Target sequence (a bacterial DUF3307 domain-containing protein): MTYLGILILYLVFRAKQMICDFVLQSTYMVTHKHKAWREGAAKALFQHCAIHAVFTLAIVLYYAPQLWWLSLFDFALHAGIDRLKGVLTQKAGWTYNDHKFWVVFGLDQEAHNLSHLLYLVLIVATIGITA

Starting sequence (a 65-residue minibinder): ESEEEEEEEEEKIFIKLFIYMQLLQIAAAFGNIKLVFEILKLMKKSFSKKFQDFLDKKLYKFINS

Here is the predicted structure of the unmutated complex.
Amino acid sequence: MTYLGILILYLVFRAKQMICDFVLQSTYMVTHKHKAWREGAAKALFQHCAIHAVFTLAIVLYYAPQLWWLSLFDFALHAGIDRLKGVLTQKAGWTYNDHKFWVVFGLDQEAHNLSHLLYLVLIVATIGITA
Amino acid sequence: ESEEEEEEEEEKIFIKLFIYMQLLQIAAAFGNIKLVFEILKLMKKSFSKKFQDFLDKKLYKFINS
């Protein structure tokens, strides 16, 4: 992989995050992820995290197919981060007038971007860098 | 010819949206509420009225995700 290829892959993961969270996240997913598991949270998190996992699988299959298991890891990690953020914000009662609401929102997004950076590092370590 | 023009317009919308989303996330992570709302105002002004209903709906979902 070239240095330009590494930059492109980084941007691909950032675009994937935006597409999955901003474009493809339904009203059902947003409103149910923080609820009790039997009240729709399991379904909401599964749907959302499955979409993320499919995009990660597509990226990994193109660059380094032997890392296909990253799709499963991404599913689990995304579900964990989203559930933690949703439950925390709900219990605290923060709204968009609260500083902490925005910090948690931003840190949630950066946690996902950090996970994608980890995937980038693993892909590069697997296929190597060329000039 | 007409399809190429539509593809270029869609690409410009995607890139602009991508840049705003990155800025919004950074501002939010630092807890700068004032900057967050300024970015949101700029987003609404920067896209066509046709796109704004989609934008408003998706921003609400994204922020509350």

The site on the target was mostly helical, with a nonpolar patch around M18, I19, F22 and V23 and aromatic side chains at F101, W102 and F105. Polar residues, including R14, T27, K85 and Q109, offered hydrogen-bond partners. The binder's first helix reached from target R14 to N113, its second met H99 and W102, and its third lay against F22, T27 and F105. Every structure and outcome described here was computed, and no affinity was measured. Each mutant was made from, and compared with, the best design up to that point, called the reference. All substitutions were in the binder.

K61→R, in the third helix, was predicted to be tolerated, scoring about level with the starting design. Lysine had rested against target T27 and formed a hydrogen bond with it, and arginine did the same. Both are long, positively charged hydrogen-bond donors, so they were plausibly interchangeable here. The starting design remained the reference.

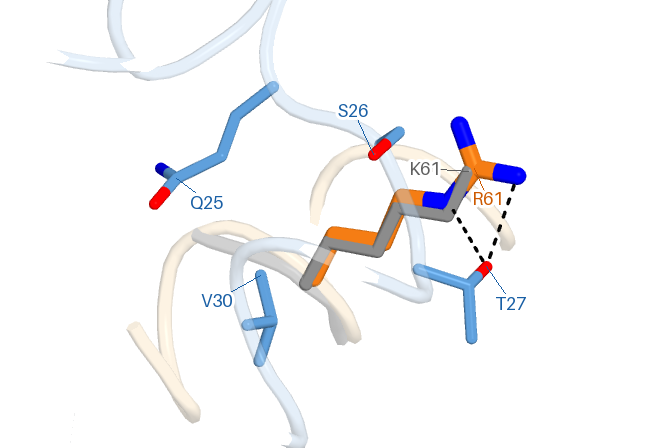
K61→R beside target Q25, S26, T27 and V30, with the old side chain in gray, the new one in orange and the target's residues in blue. Here and below, any dashes link polar atoms that lie close in one sampled model; the description keeps to bonds found in a majority of the models.

L59→F scored below the reference and was not kept. The leucine, also in the third helix, had lain against target F22, whereas phenylalanine met W102 instead. The larger, rigid ring may not have fitted the space beside F22, and its new aromatic partner apparently did not make up for the loss.

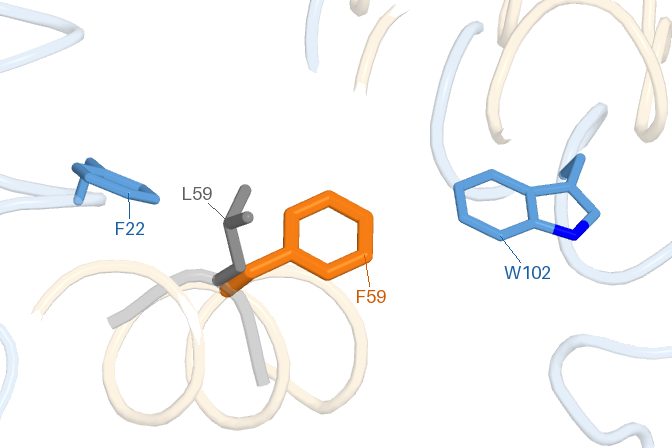
L59→F with target F22 and W102.

F62→V was computed to be unfavorable and was set aside. From the third helix, the phenylalanine ring had spanned target D21, F22, F105 and Q109, bridging two helical stretches of the site. With valine, the binder could not be placed reliably on the target. A short side chain that branches next to the backbone probably could not fill the space occupied by the ring.

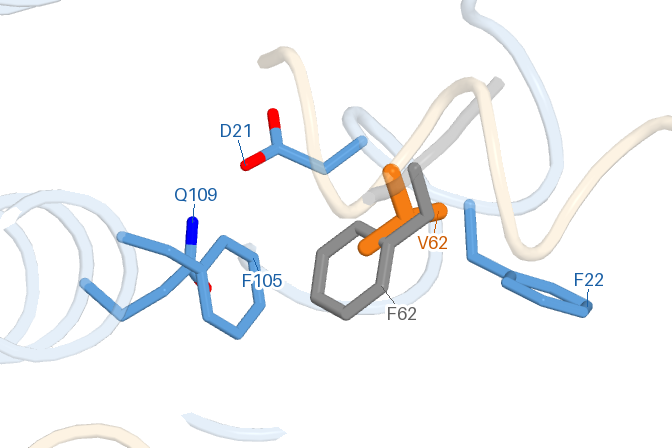
F62→V with target D21, F22, F105 and Q109.

E1→Q/I33→M scored above the reference and replaced it. Neither residue at position 1 made lasting contact with the target. In the second helix, I33 had touched target H99 and W102; methionine kept both and extended to the loop residues N97 and D98. Its longer, flexible chain is the likelier source of the gain, although the two substitutions were not tested separately.

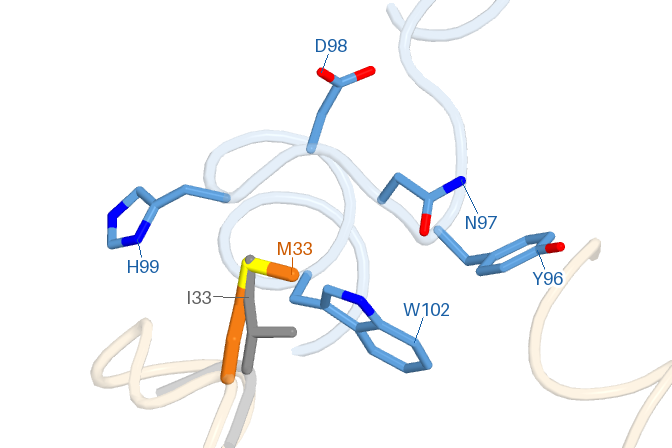
I33→M with target Y96, N97, D98, H99 and W102.

M21→L/Q25→N/K58→Y/K61→R was predicted to be advantageous, and all four substitutions were carried forward. In the first helix, L21 preserved methionine's contacts with target M18 and F22, while the shorter N25 stayed against Q109 but lost the hydrogen bond to N113. In the third helix, Y58 gave up lysine's hydrogen bond to the backbone of target V23 and lay against both F22 and V23, a nonpolar surface suited to a ring. R61 kept its bond to T27 and now touched S26 and V30. Arginine alone had made little difference earlier, but no single substitution could be credited with the gain.

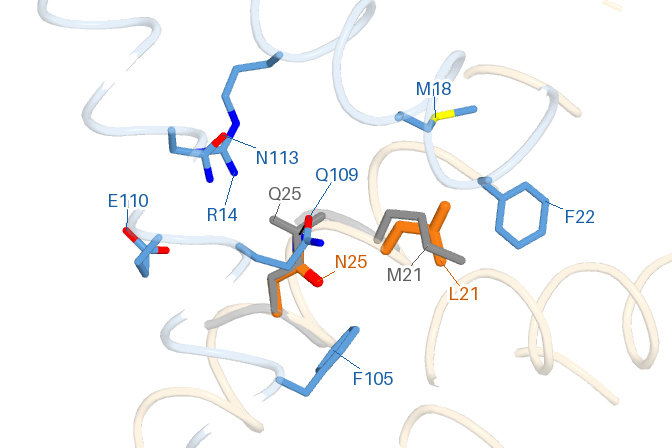
Q25→N and M21→L with target residues including M18, F22, Q109 and N113.

N25→Q/R61→E scored far below the new reference and was discarded. Binder N25 had touched target Q109, and R61 had bonded to T27 while resting on S26 and V30; the mutant had no dependable binding geometry. Since glutamine at 25 had been accommodated in earlier designs, suspicion fell more on glutamate, which reversed the charge at 61 and removed a hydrogen-bond donor. That remained an inference, as both changed together.

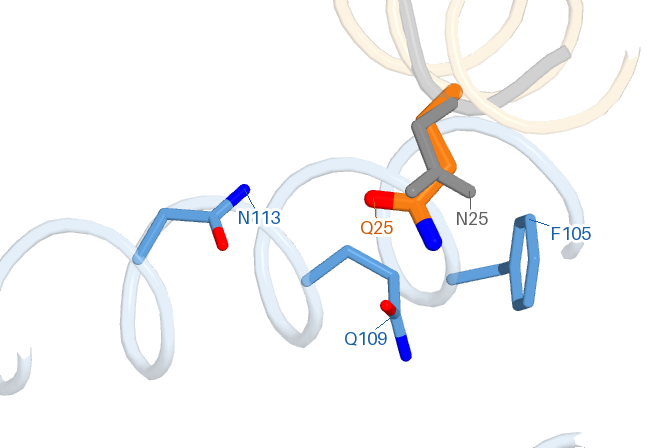
N25→Q, laid onto the earlier design's pose, with target F105, Q109 and N113.

Y58→V/S65→D was expected to be a much weaker binder and was dropped. Y58 had covered target F22 and V23, and the terminal S65 had bonded to target K85 through its backbone. The mutant's position on the target was uncertain. Valine offers much less surface than tyrosine, and aspartate adds negative charge at the end of the chain, so either or both could have been responsible.

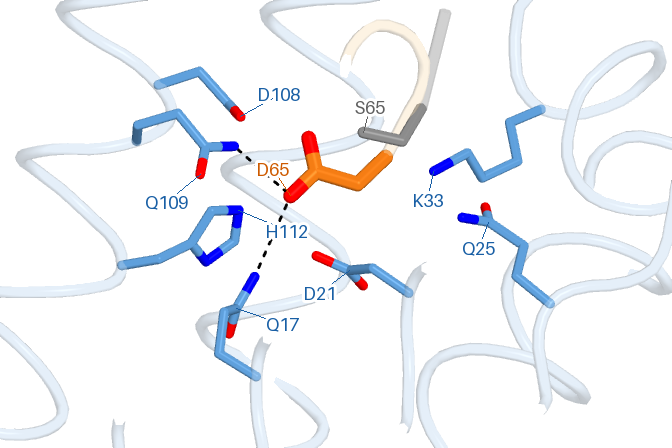
S65→D with target residues including D21, Q25, K33 and Q109.

F47→A was predicted to be severely damaging and was not adopted. F47 sat in the loop between the binder's second and third helices and had no steady contact with the target, yet the alanine mutant could not be docked with confidence. Interface contacts did not explain this. The ring may have supported the binder's own fold, holding its helices in position.

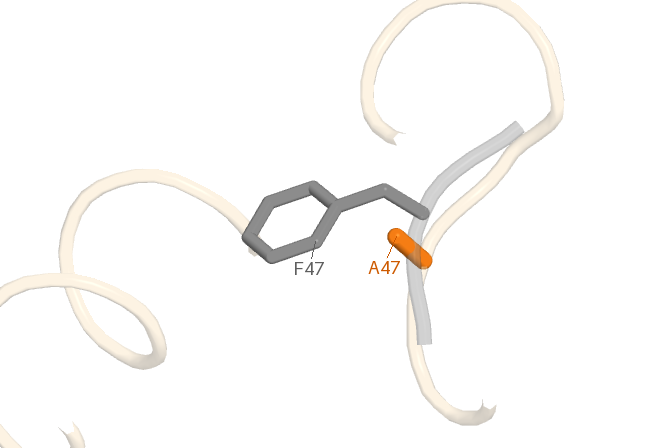
F47→A, with no target residue close enough to be drawn.

N64→G also scored far below the reference, which stayed unchanged. Near the end of the third helix, asparagine had leaned on target Y96 and formed a hydrogen bond with it. Glycine lost that interaction and only grazed V30 and K85. Removing the amide probably cost a polar anchor, and glycine's flexibility may also have loosened the end of the helix.

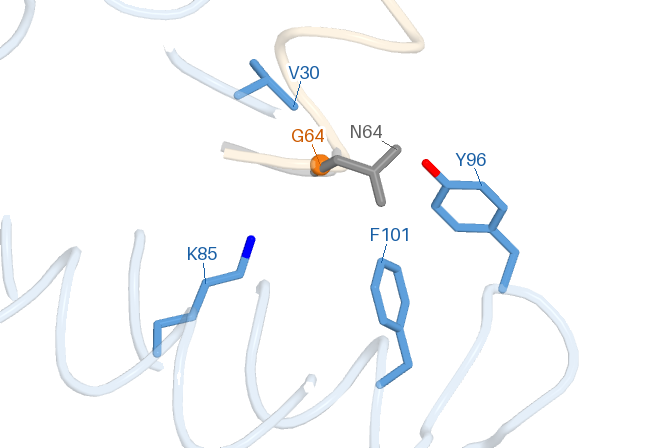
N64→G with target V30, K85, Y96 and F101.

Q22→L was computed to be highly unfavorable and was rejected. This first-helix glutamine had formed a hydrogen bond with target R14, and without it no credible complex emerged. Leucine is similar in size but cannot accept a hydrogen bond, so it would probably leave the charged arginine facing a nonpolar group.

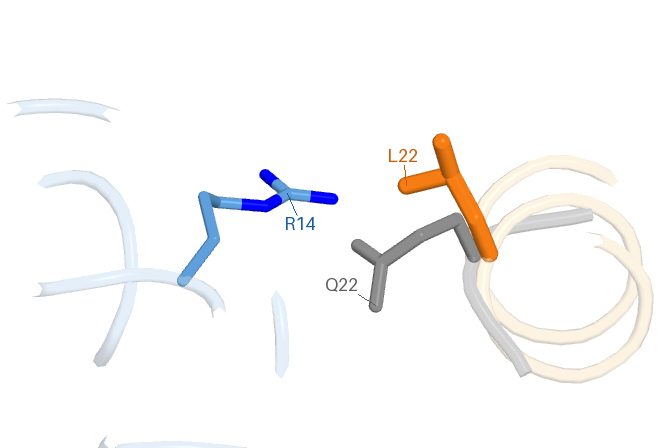
Q22→L, laid onto the earlier design's pose, with target R14.

L17→N/A28→S/A29→G/V36→Y was expected to bind far more weakly and was not retained. Binder L17 had touched target M18 and F22, A28 had fitted against W102 and F105, A29 against G106, and V36 against W102. The mutant found no well-defined placement. It introduced polar groups at two nonpolar contacts, a glycine within a helix and a bulky ring beside the target's tryptophan. Any of these could have disturbed the fit.

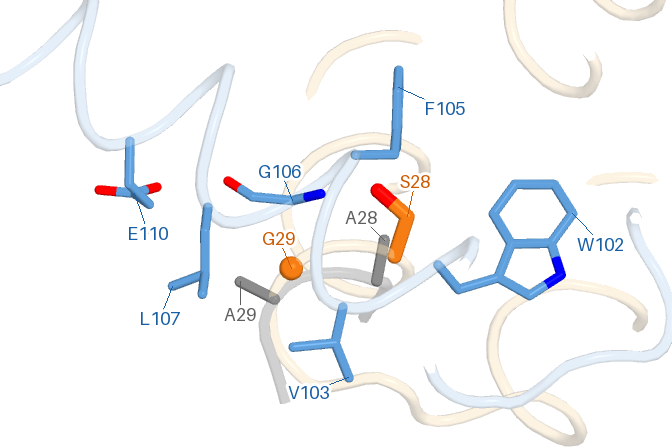
A28→S and A29→G, laid onto the earlier design's pose, with target residues including W102, F105 and G106.

F14→Y/F18→V/Y58→L/F62→L scored far below the reference and went no further. In the first helix, F14 had met target M18 and I19, and F18 had met R14, A15 and M18. In the third, Y58 had covered F22 and V23, with F62 bridging F22 and F105. The modelled complex became unreliable. Replacing three rings with smaller aliphatic groups plausibly removed too much contact surface, though the individual effects, including that of the hydroxyl at 14, were unresolved.

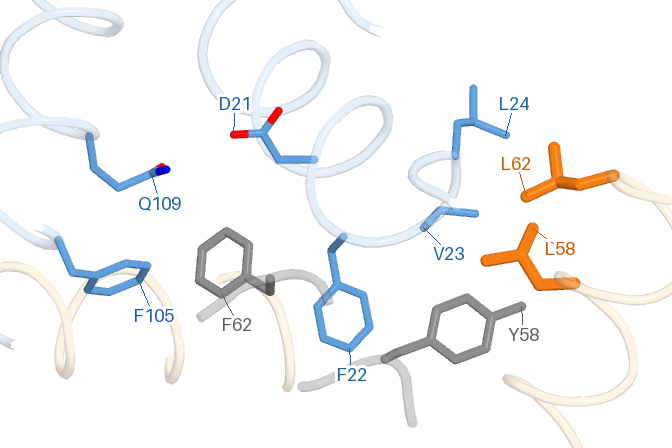
F62→L and Y58→L, laid onto the earlier design's pose, with target residues including F22, V23, F105 and Q109.

F62→I was predicted to be strongly damaging, so phenylalanine stayed. In place of the ring's contacts with target D21, F22, F105 and Q109, the model gave no trustworthy interface. Together with the valine result, this suggested that hydrophobicity alone was insufficient and that the position needed the reach and flat face of an aromatic ring.

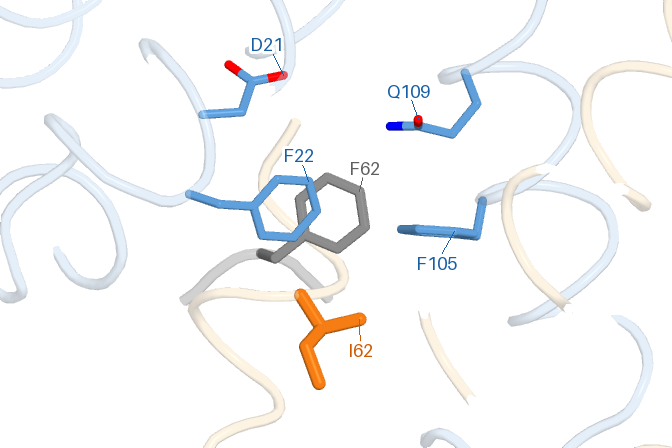
F62→I with target D21, F22, F105 and Q109.

M33→L/R61→T/F62→I/I63→Y was computed to be very unfavorable and was discarded. M33 had stretched along the target from N97 to W102, R61 had bonded to T27, F62 had bridged F22 and F105, and I63 had nestled against Y96, F101 and W102. The mutant had no convincing bound arrangement. Because F62→I had been enough to cause this on its own, the result said little about the other three substitutions.

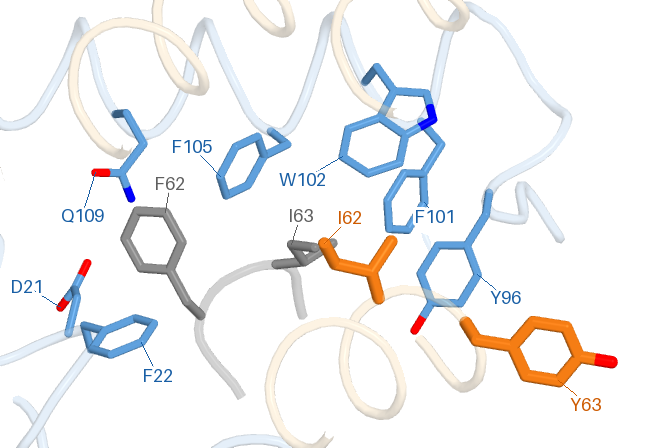
I63→Y and F62→I, laid onto the earlier design's pose, with target residues including F22, Y96, F101, W102 and F105.

F62→Y was expected to be a stronger binder and became the reference. Tyrosine preserved the contacts with target D21, F22, F105 and Q109 and added a hydrogen bond to Q109. Unlike the aliphatic replacements, it kept the ring, and its hydroxyl offered a polar group to a surface that was itself partly polar. As this was the only substitution, the gain belonged to it, most likely through the new bond.

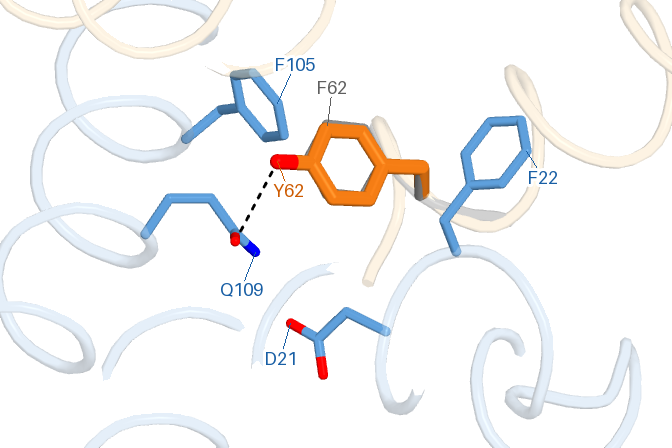
F62→Y with target D21, F22, F105 and Q109.

F54→Y was predicted to be tolerated, with no clear change, and the reference kept its phenylalanine. Neither ring at this third-helix position made sustained contact with the target. The same added hydroxyl that had helped at 62 apparently had no target partner here.

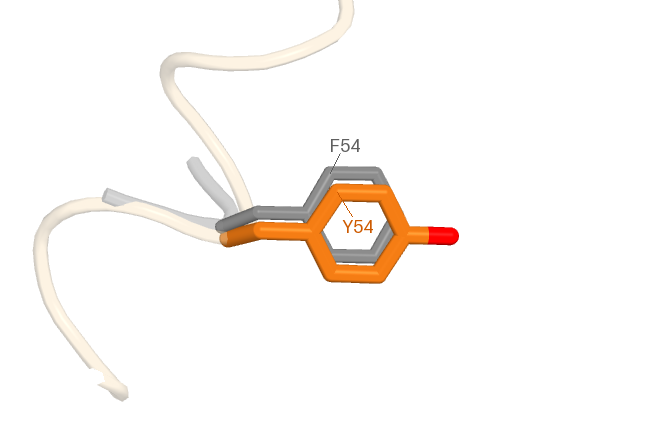
F54→Y, with no target residue near enough to be shown.

M33→H scored below the reference, and methionine was retained. Histidine touched only target W102, losing the contacts with N97, D98 and H99. Its rigid, polar ring seemed less able than a flexible methionine to follow this surface. The result fitted the earlier suggestion that reaching the target's loop was useful.

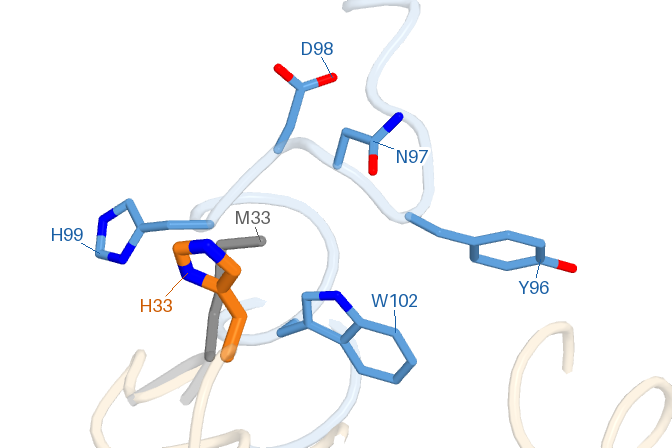
M33→H with target Y96, N97, D98, H99 and W102.

The best design overall carried E1→Q/M21→L/Q25→N/I33→M/K58→Y/K61→R/F62→Y. It scored far above the starting design, and its interface was predicted with confidence.

Final sequence: QSEEEEEEEEEKIFIKLFIYLQLLNIAAAFGNMKLVFEILKLMKKSFSKKFQDFLDKYLYRYINS

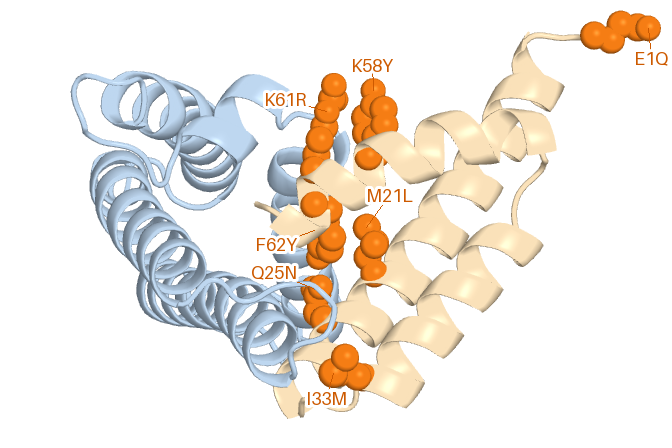
The whole final complex, with the target in pale blue, the binder in pale orange and the side chains that differ from the start as orange spheres.

For this target, the predictions favored a binder that covered the nonpolar surfaces around M18, F22, W102 and F105 while supplying partners for the polar groups beside them. The clearest preference was for an aromatic ring at binder position 62, best of all a tyrosine bonding to target Q109. Single substitutions also supported leucine at 59 against target F22, flexible methionine at 33 along the N97 to W102 surface, and the amides of Q22 and N64, bonding to target R14 and Y96. A long, positive hydrogen-bond donor at 61 suited target T27.

Other preferences were less certain because those positions changed only in groups. The best design had rings at binder positions 14, 18 and 58, aliphatic side chains at 17, 21, 36 and 63, asparagine at 25, and small alanines at 28 and 29, close against the target helix bearing W102 and G106. The predictions argued against branched aliphatic residues at 62, phenylalanine at 59, histidine at 33, leucine at 22 and glycine at 64. They also favored keeping the binder's F47, which mattered even though it made no steady contact with the target.